Student: The target is a TetR-family transcriptional regulator from Actinomycetes, possibly just one domain of it, and the binder is a nanobody.

Target: MTPGRRGLQPRKQPRQARAELTKQRILTAAAHVFAEYGYAAGTTNRIAERARISIGSLYQYYPNKDAILAELLIRHLAREGA

Starting design: QVQLQESGGGLVQPGGSLRLSCAASGSISSFDFLGWYRQDPGKGRELVALISREGSTFYAGSVKGRFTISRDNAKNTVYLEMSSLKPEDTAVYYCNAARLLRDGSFSTFWGQGTQVTVSS

Backbone model:
């Protein structure tokens, strides 16, 4: 067991794995919503609807769509650098 | 198409401060995110800080409270104010500009990097 900044945790806990799966659902939905509607019209309500979660559940992970887009960018750049 | 050039790096003692600048050859107002990344030799670039078009900021946990990202659209410049510097902040720092494309991917631009060394 290791609490985490980057790799301080030795391996993901079951709760962390479930949270990561939910984050991935949100991110996948967001990418589709942004591609379909554009960023301005890609609202968090539309993202939550496509991800099949409540808007309240989405906000437990991301406070706004800028935060969602930031995570999409971070993951994009991580793949670019790999 | 924009070109980015970082400046302001250097050698500083632990606890010191530096201000990095990233000058763009064109308008930065249209990018969805502007940011700073850093890289240790042999590793990938890691996020340091991002700022959105609307001014929302995001920081790596290791720098939160010590670093501040800002932008000046009139000068087409992005800044990173770094304080309480630690030896582990030693890295090459890169400026990045990113635009979300209609297909959901990103168009990104990188600067050449500026070295920051924190050492006594």
């Amino acid at each position: 067991m290791t609490p985490g900044r980057r790799g301080l945790q030795p391996r993901k806990q079951p709760r962390q794995a479930r949270a990561e799966l939910t984050k991935q659902r949100i991110l996948t939905a967001a990418a589709h919503v942004f591609a379909e509607y554009g960023y301005a019209a890609g609202t968090t309500n539309r993202i939550a609807e496509r991800a099949r979660i409540s808007i309240g559940s989405l906000y437990q992970y991301y406070p706004n769509k800028d935060a969602i887009l930031a995570e999409l960018l971070i993951r994009h750049l991580a793949r670019e650098g790999a | 198409q924009v070109q980015l050039q970082e400046s302001g790096g250097g050698l500083v003692q632990p606890g010191g401060s530096l201000r990095l600048s990233c000058a763009a050859s064109g308008s930065i107002s249209s990018f969805d995110f502007l940011g700073w990344y850093r890289q240790d030799p042999g590793k990938g670039r890691e996020l340091v800080a991002l700022i959105s078009r609307e001014g929302s900021t995001f920081y790596a946990g290791s720098v939160k409270g010590r670093f501040t990202i800002s932008r000046d659209n009139a000068k087409n410049t992005v800044y990173l104010e770094m304080s309480s510097l630690k030896p582990e902040d030693t890295a090459v720092y890169y400026c990045n500009a990113a635009r979300l494309l209609r297909d959901g991917s990103f168009s990104t631009f990188w600067g050449q990097g500026t070295q920051v060394t924190v050492s006594s």

How does this design sit?

Tutor: It covers a largely hydrophobic helical surface. Numbering each chain sequentially, the binder's F33 in CDR1 and A98, L100 and F106 in CDR3 gather around the target's L69 and L73. CDR2 meets the target's D66 and A70, while framework residues Y37, L47 and W110 cover the target's I74 and L77. All structures and outcomes here are computed, not measured.

Student: The first trial is F106Y. The binder's F106 lies against the target's L69, L72, L73 and H76.

Tutor: Predicted affinity falls, so the starting design remains the parent, the best design so far. The pose shifts and tyrosine loses L69. Its hydroxyl may fit poorly among the leucines.

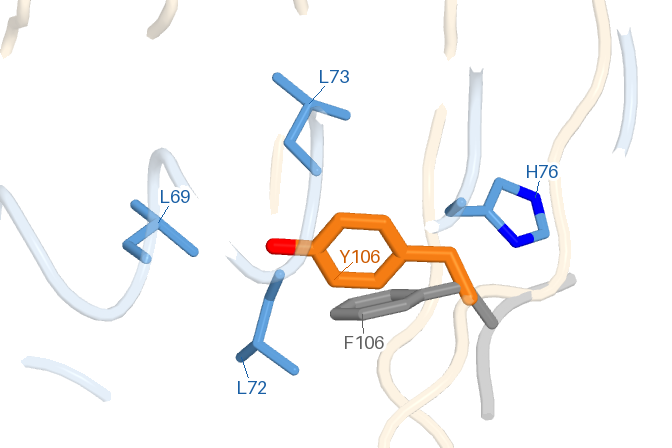
F106Y near target L69, L72, L73 and H76, with the old binder laid onto the new pose, the old side chain gray, the new orange and target residues blue. Each close-up shows one of several predicted models, with close polar atoms joined by dashes; the text goes by what most predictions agree on, which may be fewer bonds.

Student: What about G104V in CDR3? The glycine only grazes the target's A35.

Tutor: Computed binding goes up, and this becomes the parent. Valine rests on the target's A31, F34 and A35, probably covering a hydrophobic patch that glycine leaves bare.

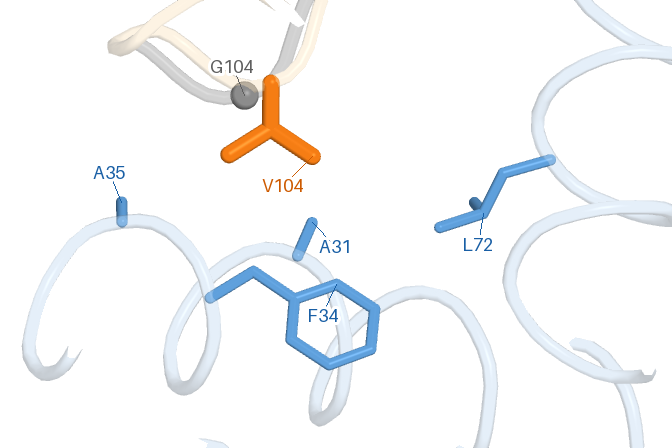
G104V beside target A31, F34, A35 and L72.

Student: Next is A98E, where the alanine touches the target's L73.

Tutor: Predicted affinity is far lower. Glutamate hydrogen-bonds to the target's H76, but the pose moves, pulling the binder's F33 off A70 and L73. A larger, charged group beside L73 likely costs more than the bond returns.

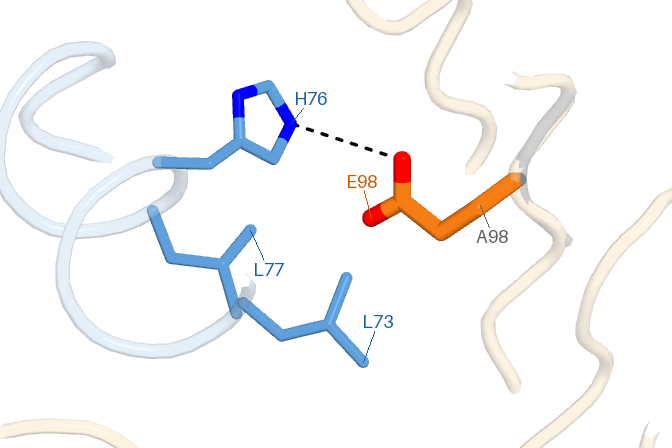
A98E with target L73, H76 and L77, the old binder laid onto the new pose.

Student: And F106A, removing the ring that meets the target's leucines and H76?

Tutor: The predicted effect is strongly negative. No reliable pose emerges, which suggests that the ring anchors the interface.

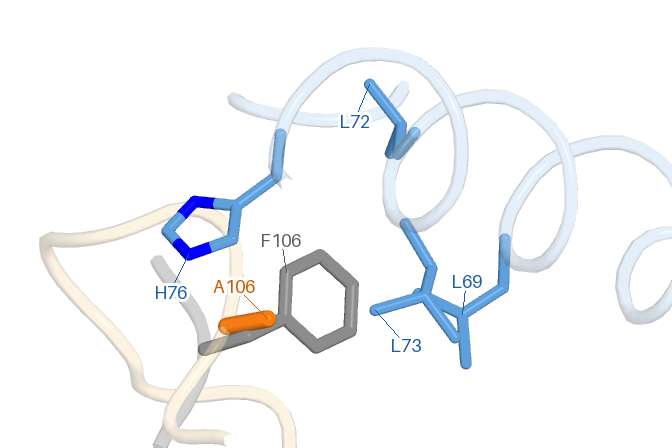
F106A with target L69, L72, L73 and H76, the variant laid onto the parent's pose.

Student: In CDR2, F58 covers the target's D66, A67 and A70. What does F58D do?

Tutor: Computed binding is about level, and the parent stays. Aspartate makes no lasting target contact, and the binder's S56 loses its hydrogen bond to D66. Apparently the ring contributes less than its contacts suggest.

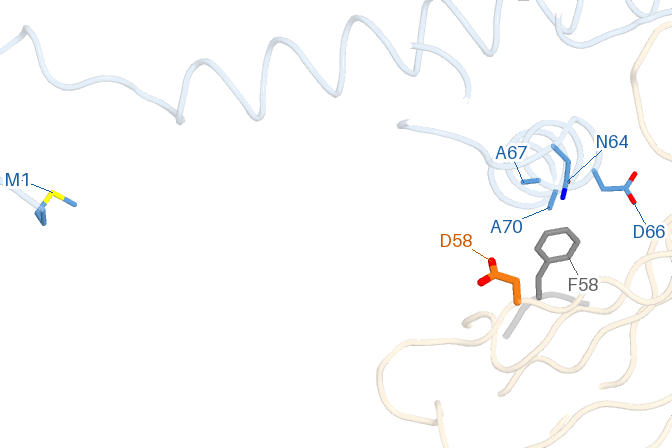
F58D with target M1, N64, D66, A67 and A70.

Student: Nearby, the binder's S52 hydrogen-bonds to the target's D66. How does S52R fare?

Tutor: It is a poorer predicted binder. Arginine forms a salt bridge with D66 and reaches the target's Y39, but the bond from the binder's S56 to D66 disappears. The long side chain may disrupt an arrangement that suits small serines.

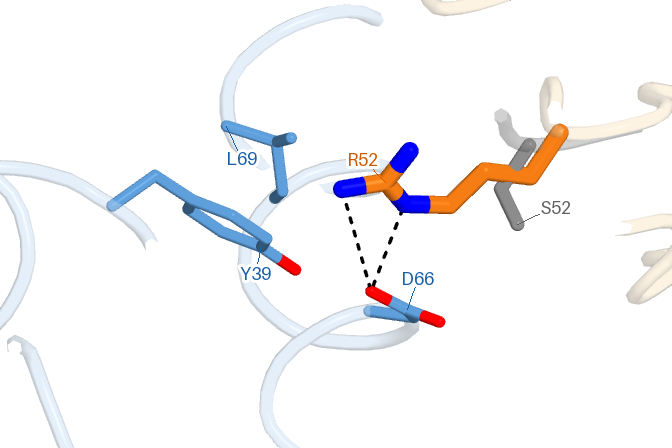
S52R alongside target Y39, D66 and L69.

Student: F106H puts a different ring where phenylalanine meets the target's L69, L72, L73 and H76.

Tutor: Predicted affinity falls sharply. The binder adopts another pose, with histidine holding no stable target contact. A smaller, polar ring seems a poor match for the leucines.

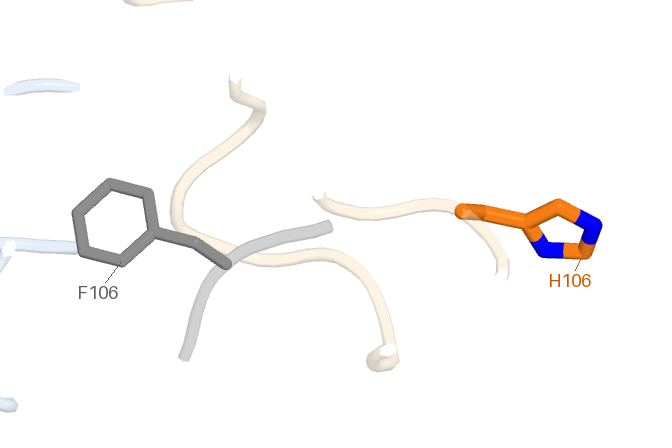
F106H, the old binder laid onto the new pose, with no target residue near enough to draw.

Student: In the parent, the binder's L100 touches the target's Y39 and L69. What happens with L100I?

Tutor: Computed binding goes down steeply. Isoleucine keeps those contacts and adds the target's F34, so its packing doesn't explain the loss. Branching nearer the backbone might strain CDR3, and the binder's E54 also comes close to the similarly charged D66.

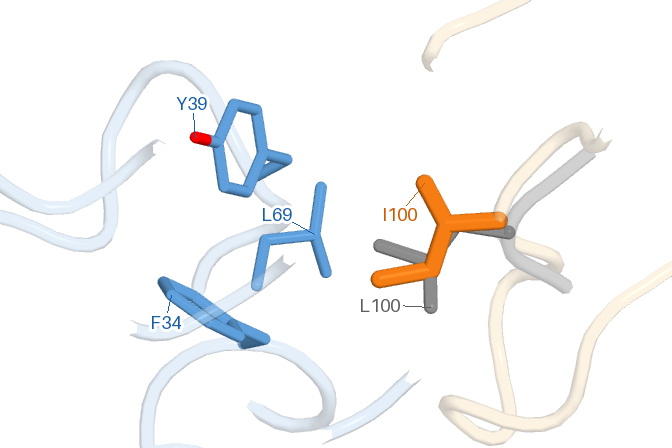
L100I among target F34, Y39 and L69.

Student: Then S52D, replacing the serine that bonds to the target's D66.

Tutor: This is a much poorer predicted binder. Aspartate lies against the target's Y39 instead, and the shifted pose takes the binder's L47 off I74. Losing the bond and facing another negative charge could both contribute.

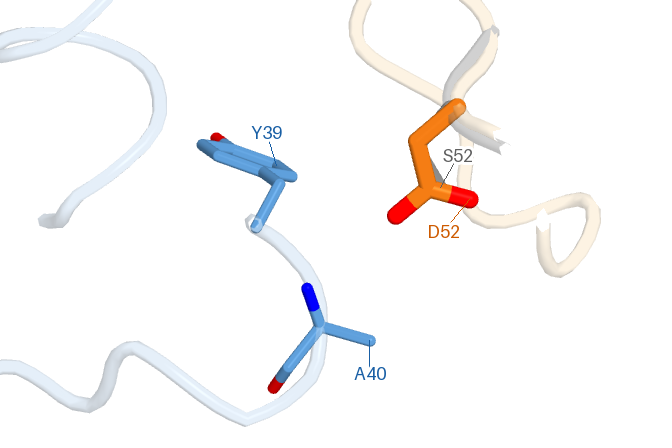
S52D with target Y39 and A40, the old binder laid onto the new pose.

Student: What of R102W in CDR3, where arginine just brushes the target's A35?

Tutor: The predicted effect is negative. Tryptophan is equally marginal against A35, and the contacts offer no clear explanation.

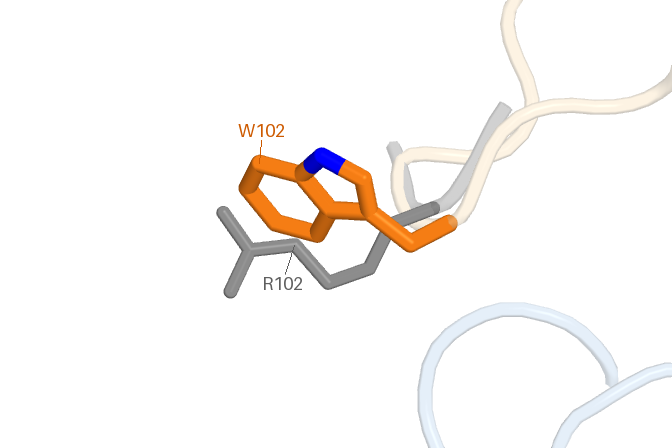
R102W, with no target residue near enough to draw.

Student: L50A shortens a CDR2 leucine that sits on the target's A70 and I74.

Tutor: Predicted affinity ends up far lower. Alanine only skims the target's L73, and the binder slides, its F33 leaving A70 and L73 and its L47 leaving I74. Leucine's bulk probably holds this part in register.

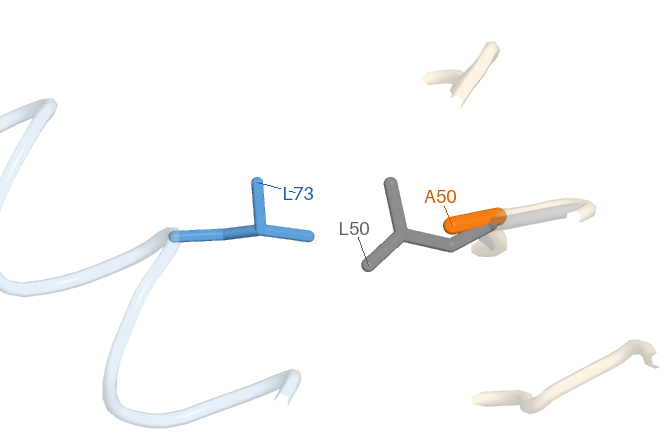
L50A near target L73, the old binder laid onto the new pose.

Student: The binder's F33 contacts the target's L69, A70 and L73. How about F33Y?

Tutor: Computed binding goes down. Tyrosine keeps that packing and hydrogen-bonds to the backbone of the target's D66, but the binder's S52 loses its own bond to D66. The extra hydroxyl may crowd that spot.

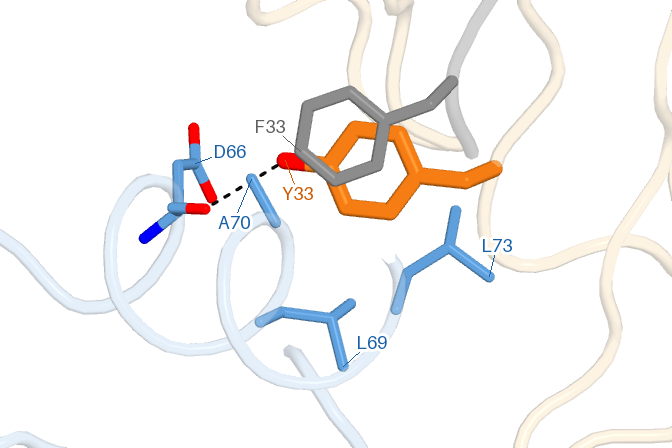
F33Y with target D66, L69, A70 and L73.

Student: S52Q puts a neutral amide in place of the serine bonded to the target's D66.

Tutor: The predicted effect is heavily negative. Glutamine meets the target's Y39, the D66 bond is gone and the pose shifts. Every replacement tried here is larger than serine, so size is a plausible shared problem, perhaps softened for arginine by its salt bridge.

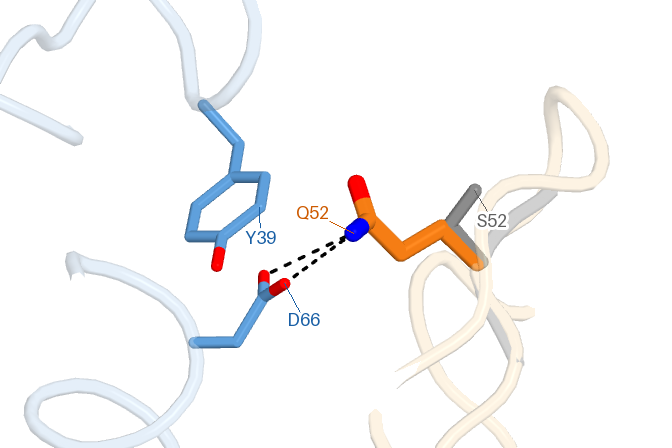
S52Q with target Y39 and D66, the old binder laid onto the new pose.

Student: And F106W, enlarging the ring against the target's L69, L72, L73 and H76?

Tutor: Predicted affinity is lower. Tryptophan retains those partners, but the binder's V104 loses F34 and A35, and its L100 trades Y39 for F34. The bigger ring seems to displace its CDR3 neighbors.

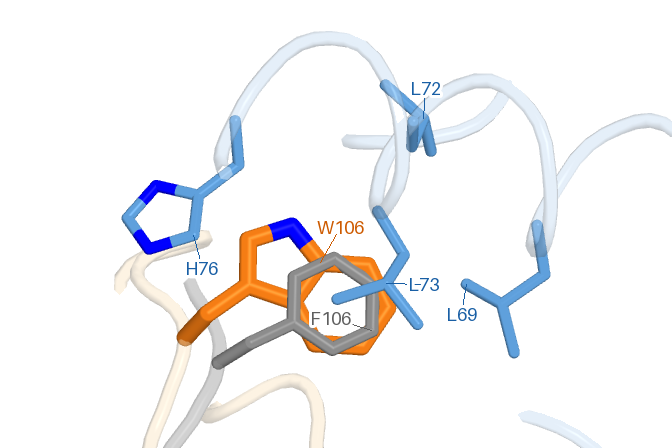
F106W against target L69, L72, L73 and H76.

Student: F33L swaps the ring on the target's L69, A70 and L73 for an aliphatic side chain.

Tutor: Predicted affinity rises, making this the new parent, with G104V retained. Leucine keeps L69 and L73 but gives up A70, while the binder's S52 now also nestles against D66. A smaller hydrophobic residue may let CDR2 settle closer.

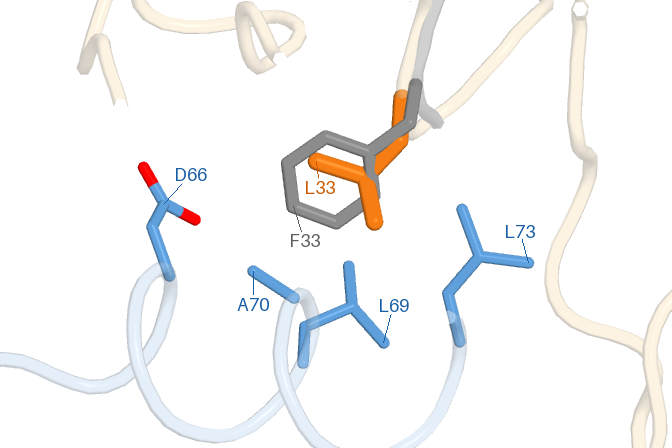
F33L with target D66, L69, A70 and L73.

Student: Next door, the binder's D32 hardly reaches the target's L69. What does D32P do?

Tutor: It gives a far poorer predicted binder. Proline does contact L69, but the binder's L100 loses Y39 and its V104 loses F34 and A35. A stiffened CDR1 may disturb the adjacent CDR3.

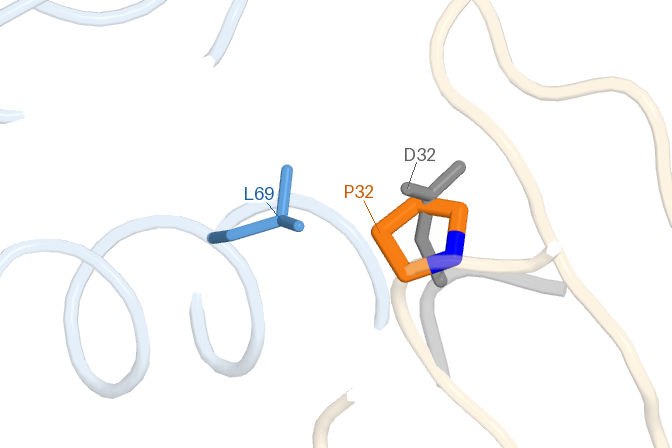
D32P beside target L69.

Student: What about F58L, at the ring covering the target's D66, A67 and A70?

Tutor: Predicted affinity is essentially unchanged, so the parent stands. Leucine only grazes the target's A70 and I74. As with aspartate, losing the ring appears to cost little.

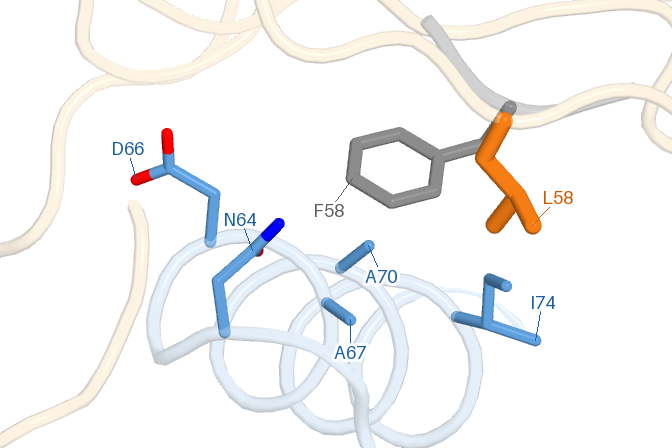
F58L with target N64, D66, A67, A70 and I74.

Student: Which design is best overall?

Tutor: The one carrying F33L/G104V, a far better predicted binder than the start, with a confidently modelled interface. In it, the binder's R102 also hydrogen-bonds to the backbone of the target's A35 and E36.

Final design: QVQLQESGGGLVQPGGSLRLSCAASGSISSFDLLGWYRQDPGKGRELVALISREGSTFYAGSVKGRFTISRDNAKNTVYLEMSSLKPEDTAVYYCNAARLLRDVSFSTFWGQGTQVTVSS

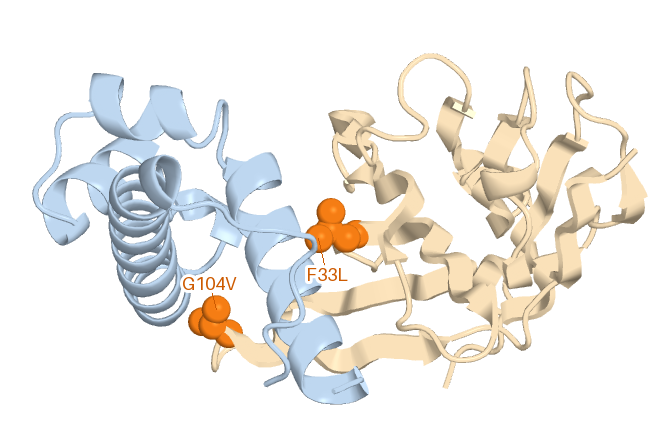
The whole final complex, target pale blue and binder pale orange, with the side chains that differ from the start as orange spheres.

Student: So what does this target want from a binder?

Tutor: The predictions favor closely fitted hydrophobic side chains along the target's L69, A70, L72, L73 and I74. On the binder, that means phenylalanine at 106, leucine at 33, 50 and 100, and a small alanine at 98. Valine at 104 extends the cover to the target's A31, F34 and A35. The target's D66 is best met by serine at 52, alongside the binder's S56, while position 58 is tolerant.

The predictions disfavor polar or charged groups among the leucines, shrinking 50 or 106, enlarging 33, 52 or 106, and introducing isoleucine at 100, proline at 32 or tryptophan at 102. Avoid buying a new hydrogen bond or salt bridge at the expense of the surrounding fit.